Designing a minibinder against RecX

Target, regulatory protein RecX: MSTQEATPRDDAIRLLARRDYSRSELMSRLAARGHAPDDIASLLDALADEGLQSDARFAEQFVRSRLSRGQGAMKIRAELGARGVTDEVAREALEGEAPDWHRLACEALAKRFDSPGRDPRERAKRERFLASRGFDFEQVRHAMAHAWENTR

Starting binder, 71 residues: MSEAERRYREQRRRYEEFVASGGLAAAEASLDGDDDDESPPAQFVHFFRTFKAAFDAGNETLSFDLYRAEQ

Structure prediction before any mutation:
Amino acid sequence: MSTQEATPRDDAIRLLARRDYSRSELMSRLAARGHAPDDIASLLDALADEGLQSDARFAEQFVRSRLSRGQGAMKIRAELGARGVTDEVAREALEGEAPDWHRLACEALAKRFDSPGRDPRERAKRERFLASRGFDFEQVRHAMAHAWENTR
Amino acid sequence: MSEAERRYREQRRRYEEFVASGGLAAAEASLDGDDDDESPPAQFVHFFRTFKAAFDAGNETLSFDLYRAEQ
Repeated sequence: MSTQEATPRDDAIRLLARRDYSRSELMSRLAARGHAPDDIASLLDALADEGLQSDARFAEQFVRSRLSRGQGAMKIRAELGARGVTDEVAREALEGEAPDWHRLACEALAKRFDSPGRDPRERAKRERFLASRGFDFEQVRHAMAHAWENTR
Repeated sequence: MSEAERRYREQRRRYEEFVASGGLAAAEASLDGDDDDESPPAQFVHFFRTFKAAFDAGNETLSFDLYRAEQ
């Protein structure tokens, strides 16, 4: 049984074996474990070349997770950006998933509210909810018109 | 051939059989209502996806390193 301290590669592989990480997040995790920045940068380049670390794959899985939570594109792109994923990679992940934004907005709205609202104040609350979820104005307008007319 | 090398090859065969038999696909399907990527079932699925990718690419060094990470 080895008693030596884990290498940066060993630590990175233990993390990546459990889930995907963005390059930026993995760099932070390895720095927190005391690995030197230059060693980390070289390792992450090598792991990306091997395909073990991939911002593109991280973004794809992130997109699927957030879509299932009823989030729209604007929020998903902002959160990917916060994790160091470039806008180009985030856009490609969203395009590759090809979400039906109209259906998703309708589903998110109908899950939270059981009716379109009786007056302007209630309707505005529903619209703000969808906007906070990251749906754009056209998607919000569509969902307000259609969310409770779809039976399945 | 060392015993450690024999154990690795035996365990690798078992991983390959699990994937080839449809076990990975069934495990993936069980996650449909669950978005928590840190749950034990999600981590289990992720490990086998990662191992399958290394195996499909013929990257034996990575396959061995993944085995070691599980020990």

The site is mostly helical and rich in arginine. The binder's helix 4 lies along the target's R9, D10, I13, R14 and A17, its helix 3 meets target residues L16 to D20, and an acidic binder loop reaches the target's R19. All structures and binding effects here are computed, and none is measured. Each mutant is compared with the parent sequence, meaning the best design so far, and replacements always refer to the binder.

1. Q: Loop residue D37 rests against the target's R19, and L66 in helix 4 against its A17. Should D37Y/L66Q bind worse than the parent sequence?
A: Yes, far worse by prediction, and no reliable complex emerges. Removing an acid near arginine could hurt, as could making a hydrophobic contact polar, but the two cannot be separated.

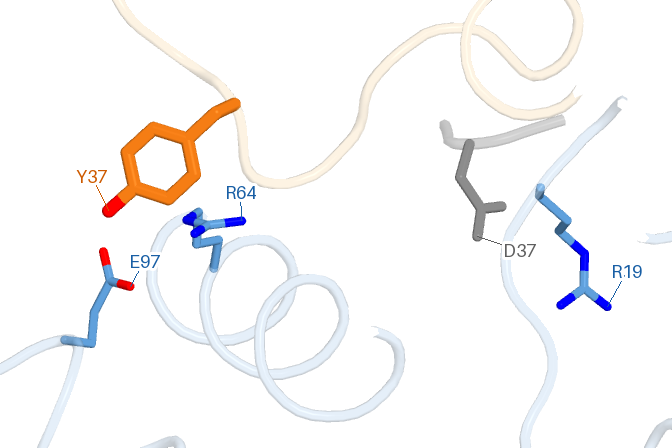
D37Y overlaid on the earlier pose near target R19, R64 and E97, with the old side chain gray, the new one orange and target residues blue. Throughout, dashed lines are the polar contacts of just the one model drawn; the discussion ignores those that don't recur across predictions.

2. Q: H46 in helix 3 hydrogen-bonds to the backbone of target L16 and lies against A17 through D20, while L66 touches target A17. Would H46R/L66M make the complex more or less stable?
A: Much less stable, as computed, with no dependable placement of the binder. A long, positive side chain may fit poorly beside the target's R18 and R19, though methionine could share the blame.

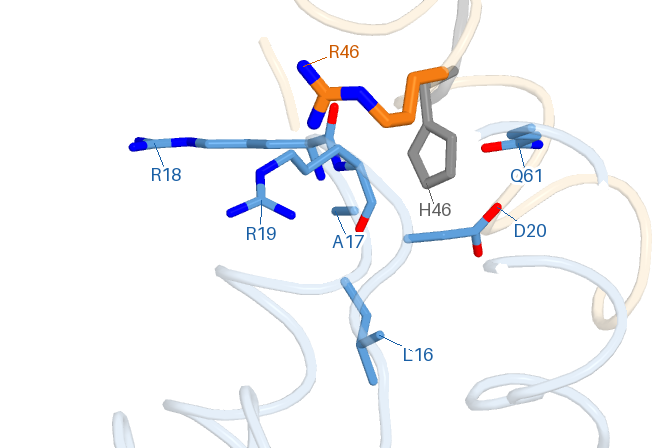
H46R overlaid on the earlier pose, with target L16 through D20 and Q61.

3. Q: Loop residue E38 forms a salt bridge with target R19, and the terminal Q71 has no lasting contact. How does E38D/Q71R compare with the parent sequence?
A: It is predicted to underperform. D38 keeps the bridge and R71 stays out of contact, so the contacts do not explain the decline.

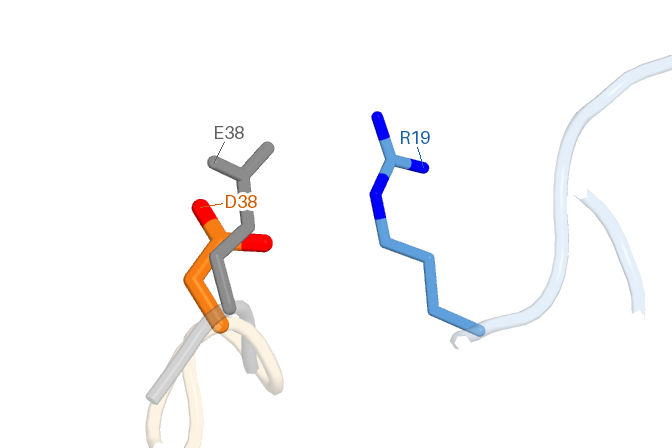
E38D beside target R19.

4. Q: D35 in the loop has no regular partner, and L66 sits on target A17. Should D35K/L66W weaken binding?
A: Yes, the predicted loss is large, and the docking becomes uncertain. Tryptophan may crowd the helix contact, or lysine may be repelled by this positive surface.

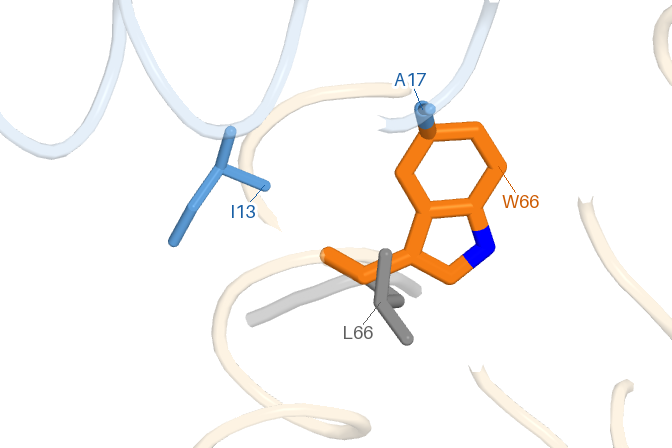
L66W with target I13 and A17.

5. Q: The binder's own R14, in helix 1, makes no sustained contact with the target. What does R14L do to the stability of the complex?
A: Predicted stability falls sharply, leaving no trustworthy pose. No lost contact accounts for this; perhaps the arginine supports the binder's fold.

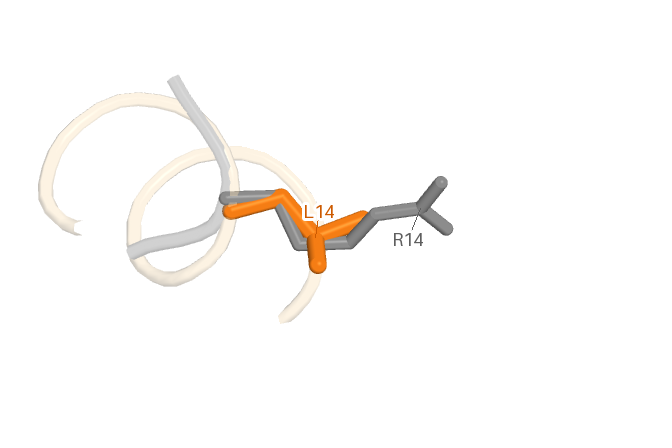
R14L in the binder, with no target residue close enough to draw.

6. Q: E70, at the end of helix 4, has no stable target contact. How does E70W fare?
A: It is predicted to outperform the parent sequence and is carried forward. W70 lies against target R18, plausibly because a broad aromatic ring suits an arginine side chain. Elsewhere, binder D35 gains a salt bridge with target R69, and binder L66 reaches target I13.

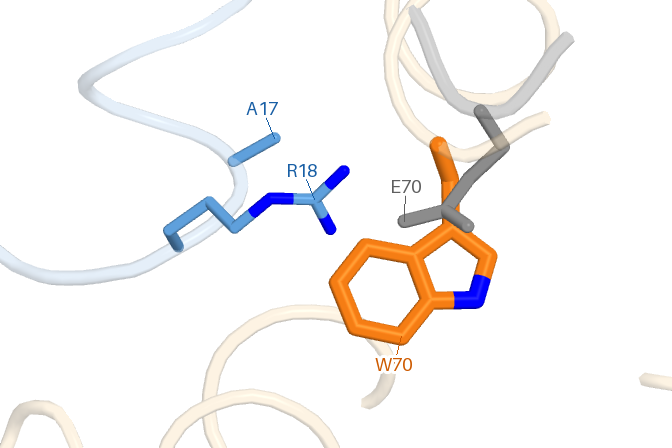
E70W with target A17 and R18.

7. Q: D35 now touches target S65 and pairs with R69. Should D35S bind worse?
A: No, predicted binding is about the same, and the parent sequence stays. Serine holds neither contact, which suggests that this salt bridge adds little overall.

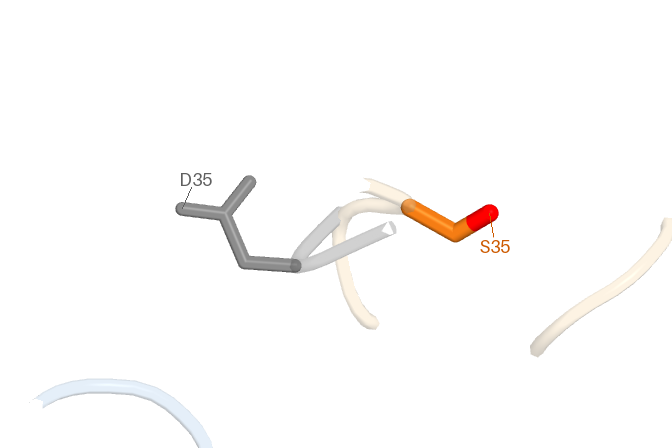
D35S, with the old binder overlaid on the new pose and no target residue near enough to draw.

8. Q: Take the same D35, with its contacts to target S65 and R69. Is the complex more or less stable with D35P?
A: More stable, by prediction, and this mutant becomes the parent sequence. P35 nestles against target F58, Q61 and F62, and its backbone hydrogen-bonds to R19. Binder D32 now engages target S65 and R69, and binder D34 pairs with target R66. Proline probably supplies a nonpolar ring for the phenylalanines while restraining the loop so that nearby acids meet arginines.

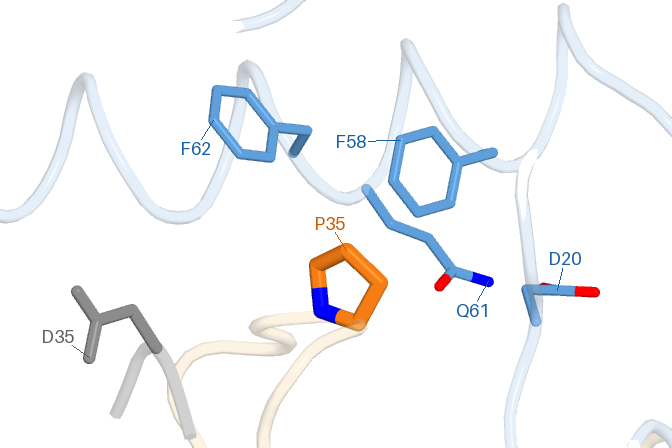
D35P near target D20, F58, Q61 and F62, with the old binder overlaid on the new pose.

9. Q: P35 holds that aromatic patch and target R19, while E38 lies against R19 and bridges to it. How does P35D/E38G compare?
A: It is expected to underperform. Neither new residue keeps a contact, and binder D32 and D34 lose the bonds that came with proline. This fits a role for proline in organizing the loop, though losing the glutamate may also count.

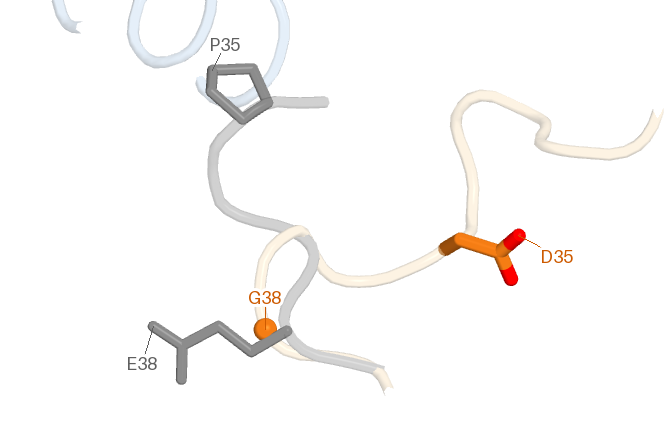
P35D/E38G, with the old binder overlaid on the new pose and no target residue within drawing range.

10. Q: Loop residue D36 makes salt bridges with target R19, R66 and R83. Should D36S bind worse than the parent sequence?
A: No, about as well in the model, and it is not adopted. S36 hydrogen-bonds to R19 and R83, although binder L66 loses target I13. A small polar group apparently substitutes for the charge here.

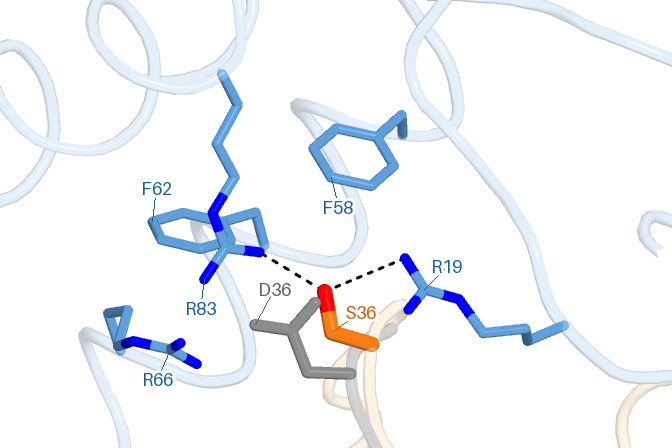
D36S among target R19, F58, F62, R66 and R83.

11. Q: D65 in helix 4 pairs with target R9 and rests on I13. Would D65E raise or lower the stability of the complex?
A: Computed stability is about equal, so D65 stays. Glutamate keeps the R9 bridge, while binder positions 65 and 66 both slip off I13. Retaining the charge seems to be enough.

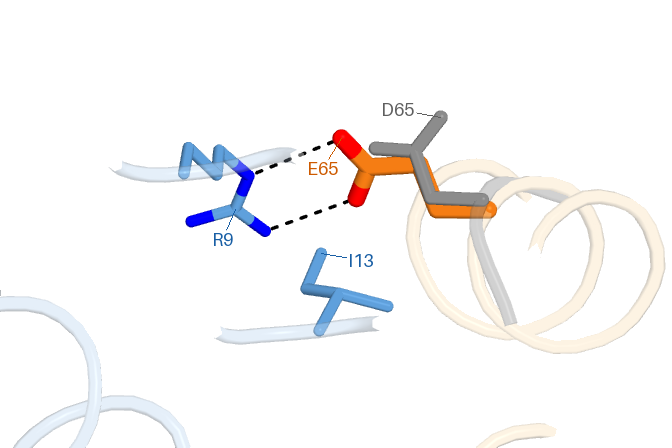
D65E with target R9 and I13.

12. Q: W70 lies on target R18 and makes a backbone hydrogen bond to it. How does W70F measure up?
A: It is predicted to match the parent sequence, which is retained. F70 preserves both interactions and also touches target A17, so a smaller aromatic ring appears sufficient.

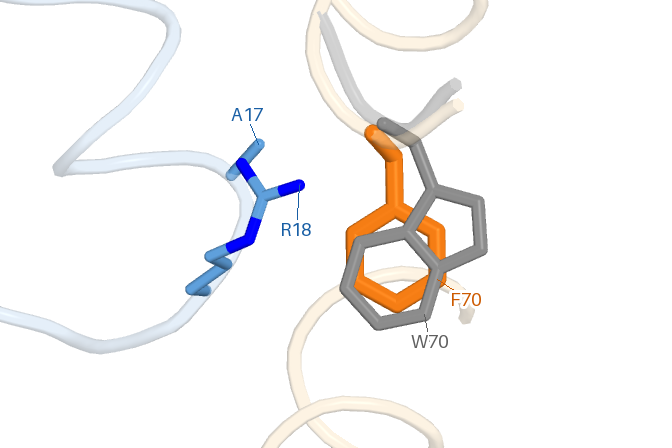
W70F with target A17 and R18.

13. Q: Neither L31 in helix 2 nor D56 in helix 3 holds a contact with the target. Should L31A/D56L bind worse?
A: No, it is predicted to bind better, and both replacements enter the parent sequence. A31 only grazes target S65 and R69, and L56 has no partner. Binder F47 gains a backbone-to-backbone hydrogen bond with target A17, while binder D32 loses its bonds to S65 and R69. The benefit may come from how the binder settles, and neither replacement can be credited alone.

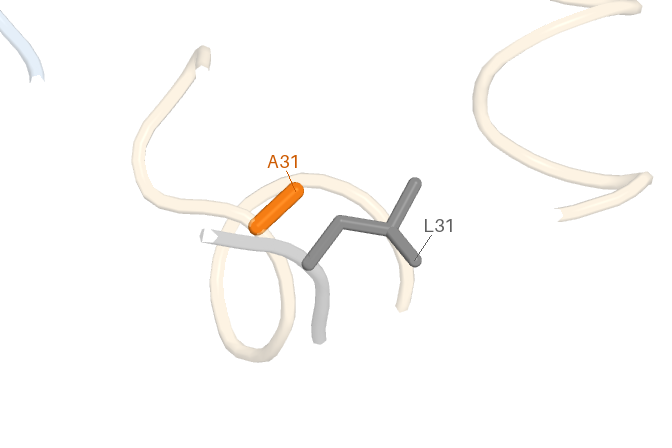
L31A, with the old binder overlaid on the new pose and no target residue close enough to show.

14. Q: D65 still bridges to target R9 and touches I13. Does D65F give a more or less stable complex?
A: Far less stable, the prediction says, and no convincing pose remains. Phenylalanine might seem suited to isoleucine, but it adds bulk and cannot form the salt bridge that both acids make.

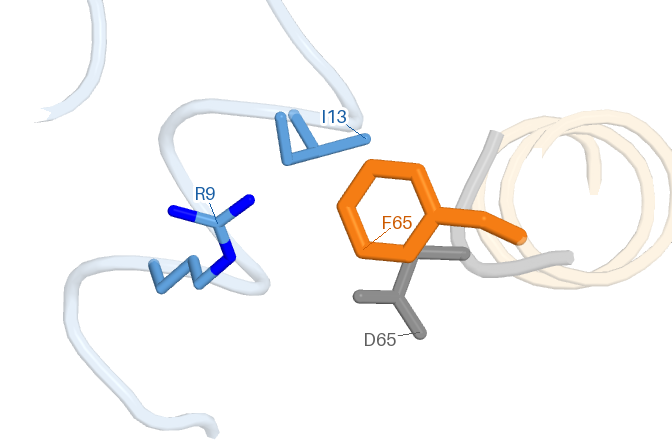
D65F with target R9 and I13.

15. Q: Loop residue D34 pairs with target R66 and R69. What is the effect of D34E?
A: It is predicted to fall far short of the parent sequence. E34 keeps both bridges and adds a hydrogen bond to target S65. However, binder P35 loses its hydrogen bond to target R19, E38 no longer lies against that arginine, and L66 loses contact with target L52. The longer side chain may satisfy its own partners by displacing the loop.

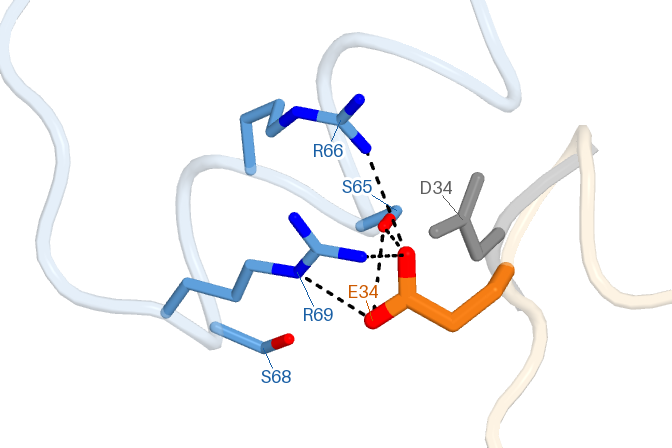
D34E with target S65, R66, S68 and R69.

16. Q: In the loop, D32 only brushes target R64, S65, S68 and R69, while E38 lies on R19 and forms a salt bridge. Should D32L/E38Q bind worse?
A: Yes, much worse in the computation. L32 has no lasting contact, Q38 touches R19 without the bridge, and binder A69 loses a backbone hydrogen bond to target R18. Removing two acids facing arginines is a likely cause, though their shares are unknown.

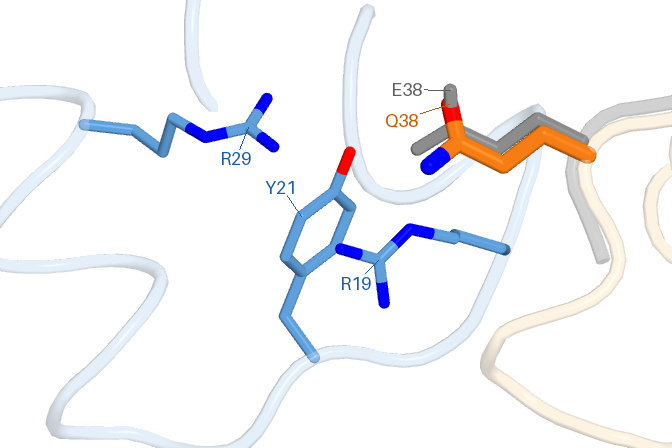
E38Q with target R19, Y21 and R29.

17. Q: Return to D65, on target R9 and I13. Would the similarly sized D65N leave the complex more or less stable?
A: It is modelled as far less stable. N65 has no bridge to R9 and scarcely reaches I13. Binder F47 loses its hydrogen bond to target A17, and L66 leaves I13 and L52, although binder D32 regains target S65 and R69. Since glutamate is tolerated and neither neutral residue is, negative charge appears to be the requirement.

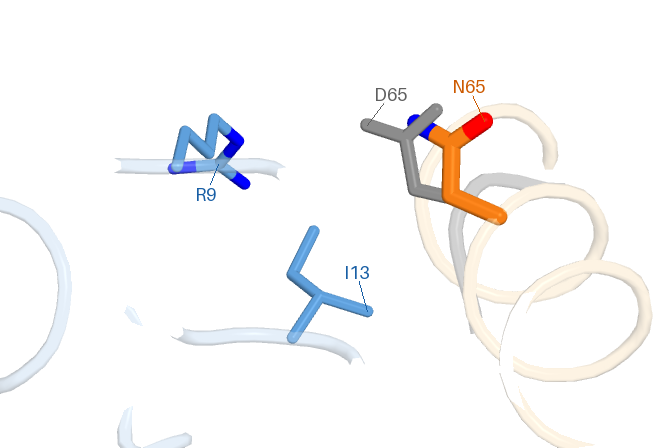
D65N with target R9 and I13.

18. Q: L66 in helix 4 sits against target I13, A17 and L52. How does L66P compare with the parent sequence?
A: It is expected to underperform badly, with no reliable binding arrangement. Proline probably disrupts the helix as well as removing leucine's hydrophobic reach. The ring that suits loop position 35 is a poor fit here.

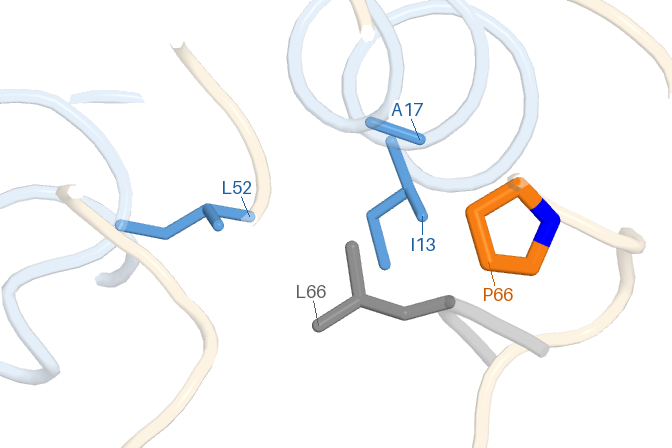
L66P overlaid on the earlier pose, with target I13, A17 and L52.

19. Q: L62 in helix 4 lightly touches target R9, I13, E50 and L52. Should L62K bind worse?
A: Yes, predicted binding is far worse. K62 lies against L52 but forms no salt bridge with E50. Binder D65 and L66 lose target I13, and F47 loses its hydrogen bond to A17, although E38 gains a bridge to target R29. A positive charge near target R9 and the hydrophobic patch may unseat the helix.

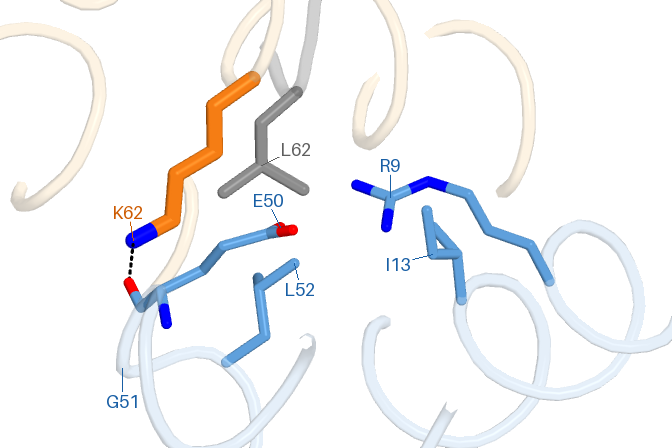
L62K with target R9, I13, E50, G51 and L52.

The best design overall is mutant 13, which carries L31A/D35P/D56L/E70W. It is predicted to bind far better than the starting binder, with a confidently modelled interface.

Final binder: MSEAERRYREQRRRYEEFVASGGLAAAEASADGDPDDESPPAQFVHFFRTFKAAFLAGNETLSFDLYRAWQ

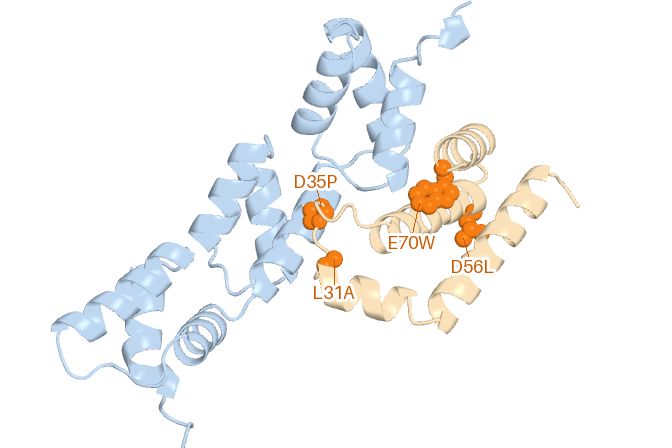
The whole final complex, with the target pale blue, the binder pale orange and side chains that differ from the start as orange spheres.

What, then, does RecX want from a binder? Along helix 4, the predictions favor an acid at 65 for target R9, leucine at 66 for the I13, A17 and L52 patch, and an aromatic ring at 70 for R18. Binder R68 pairs with target D10 and A69 fits against I13 and R14, while Q43, H46 and F47 in helix 3 hold the target's L16 to D20 stretch. Of these, only H46 is varied, and never alone.

In the loop, the predictions favor proline at 35 against target F58 and F62, surrounded by groups that complement arginine: aspartate specifically at 34, aspartate or serine at 36 and, less certainly, glutamate at 38. They also favor keeping the binder's R14 and the L31A/D56L pair, despite little or no direct contact.

They argue against neutral residues at 65, proline at 66, lysine at 62 and a longer acid at 34. A preserved salt bridge or an added hydrogen bond seems to offer little when the neighboring loop and helix contacts give way.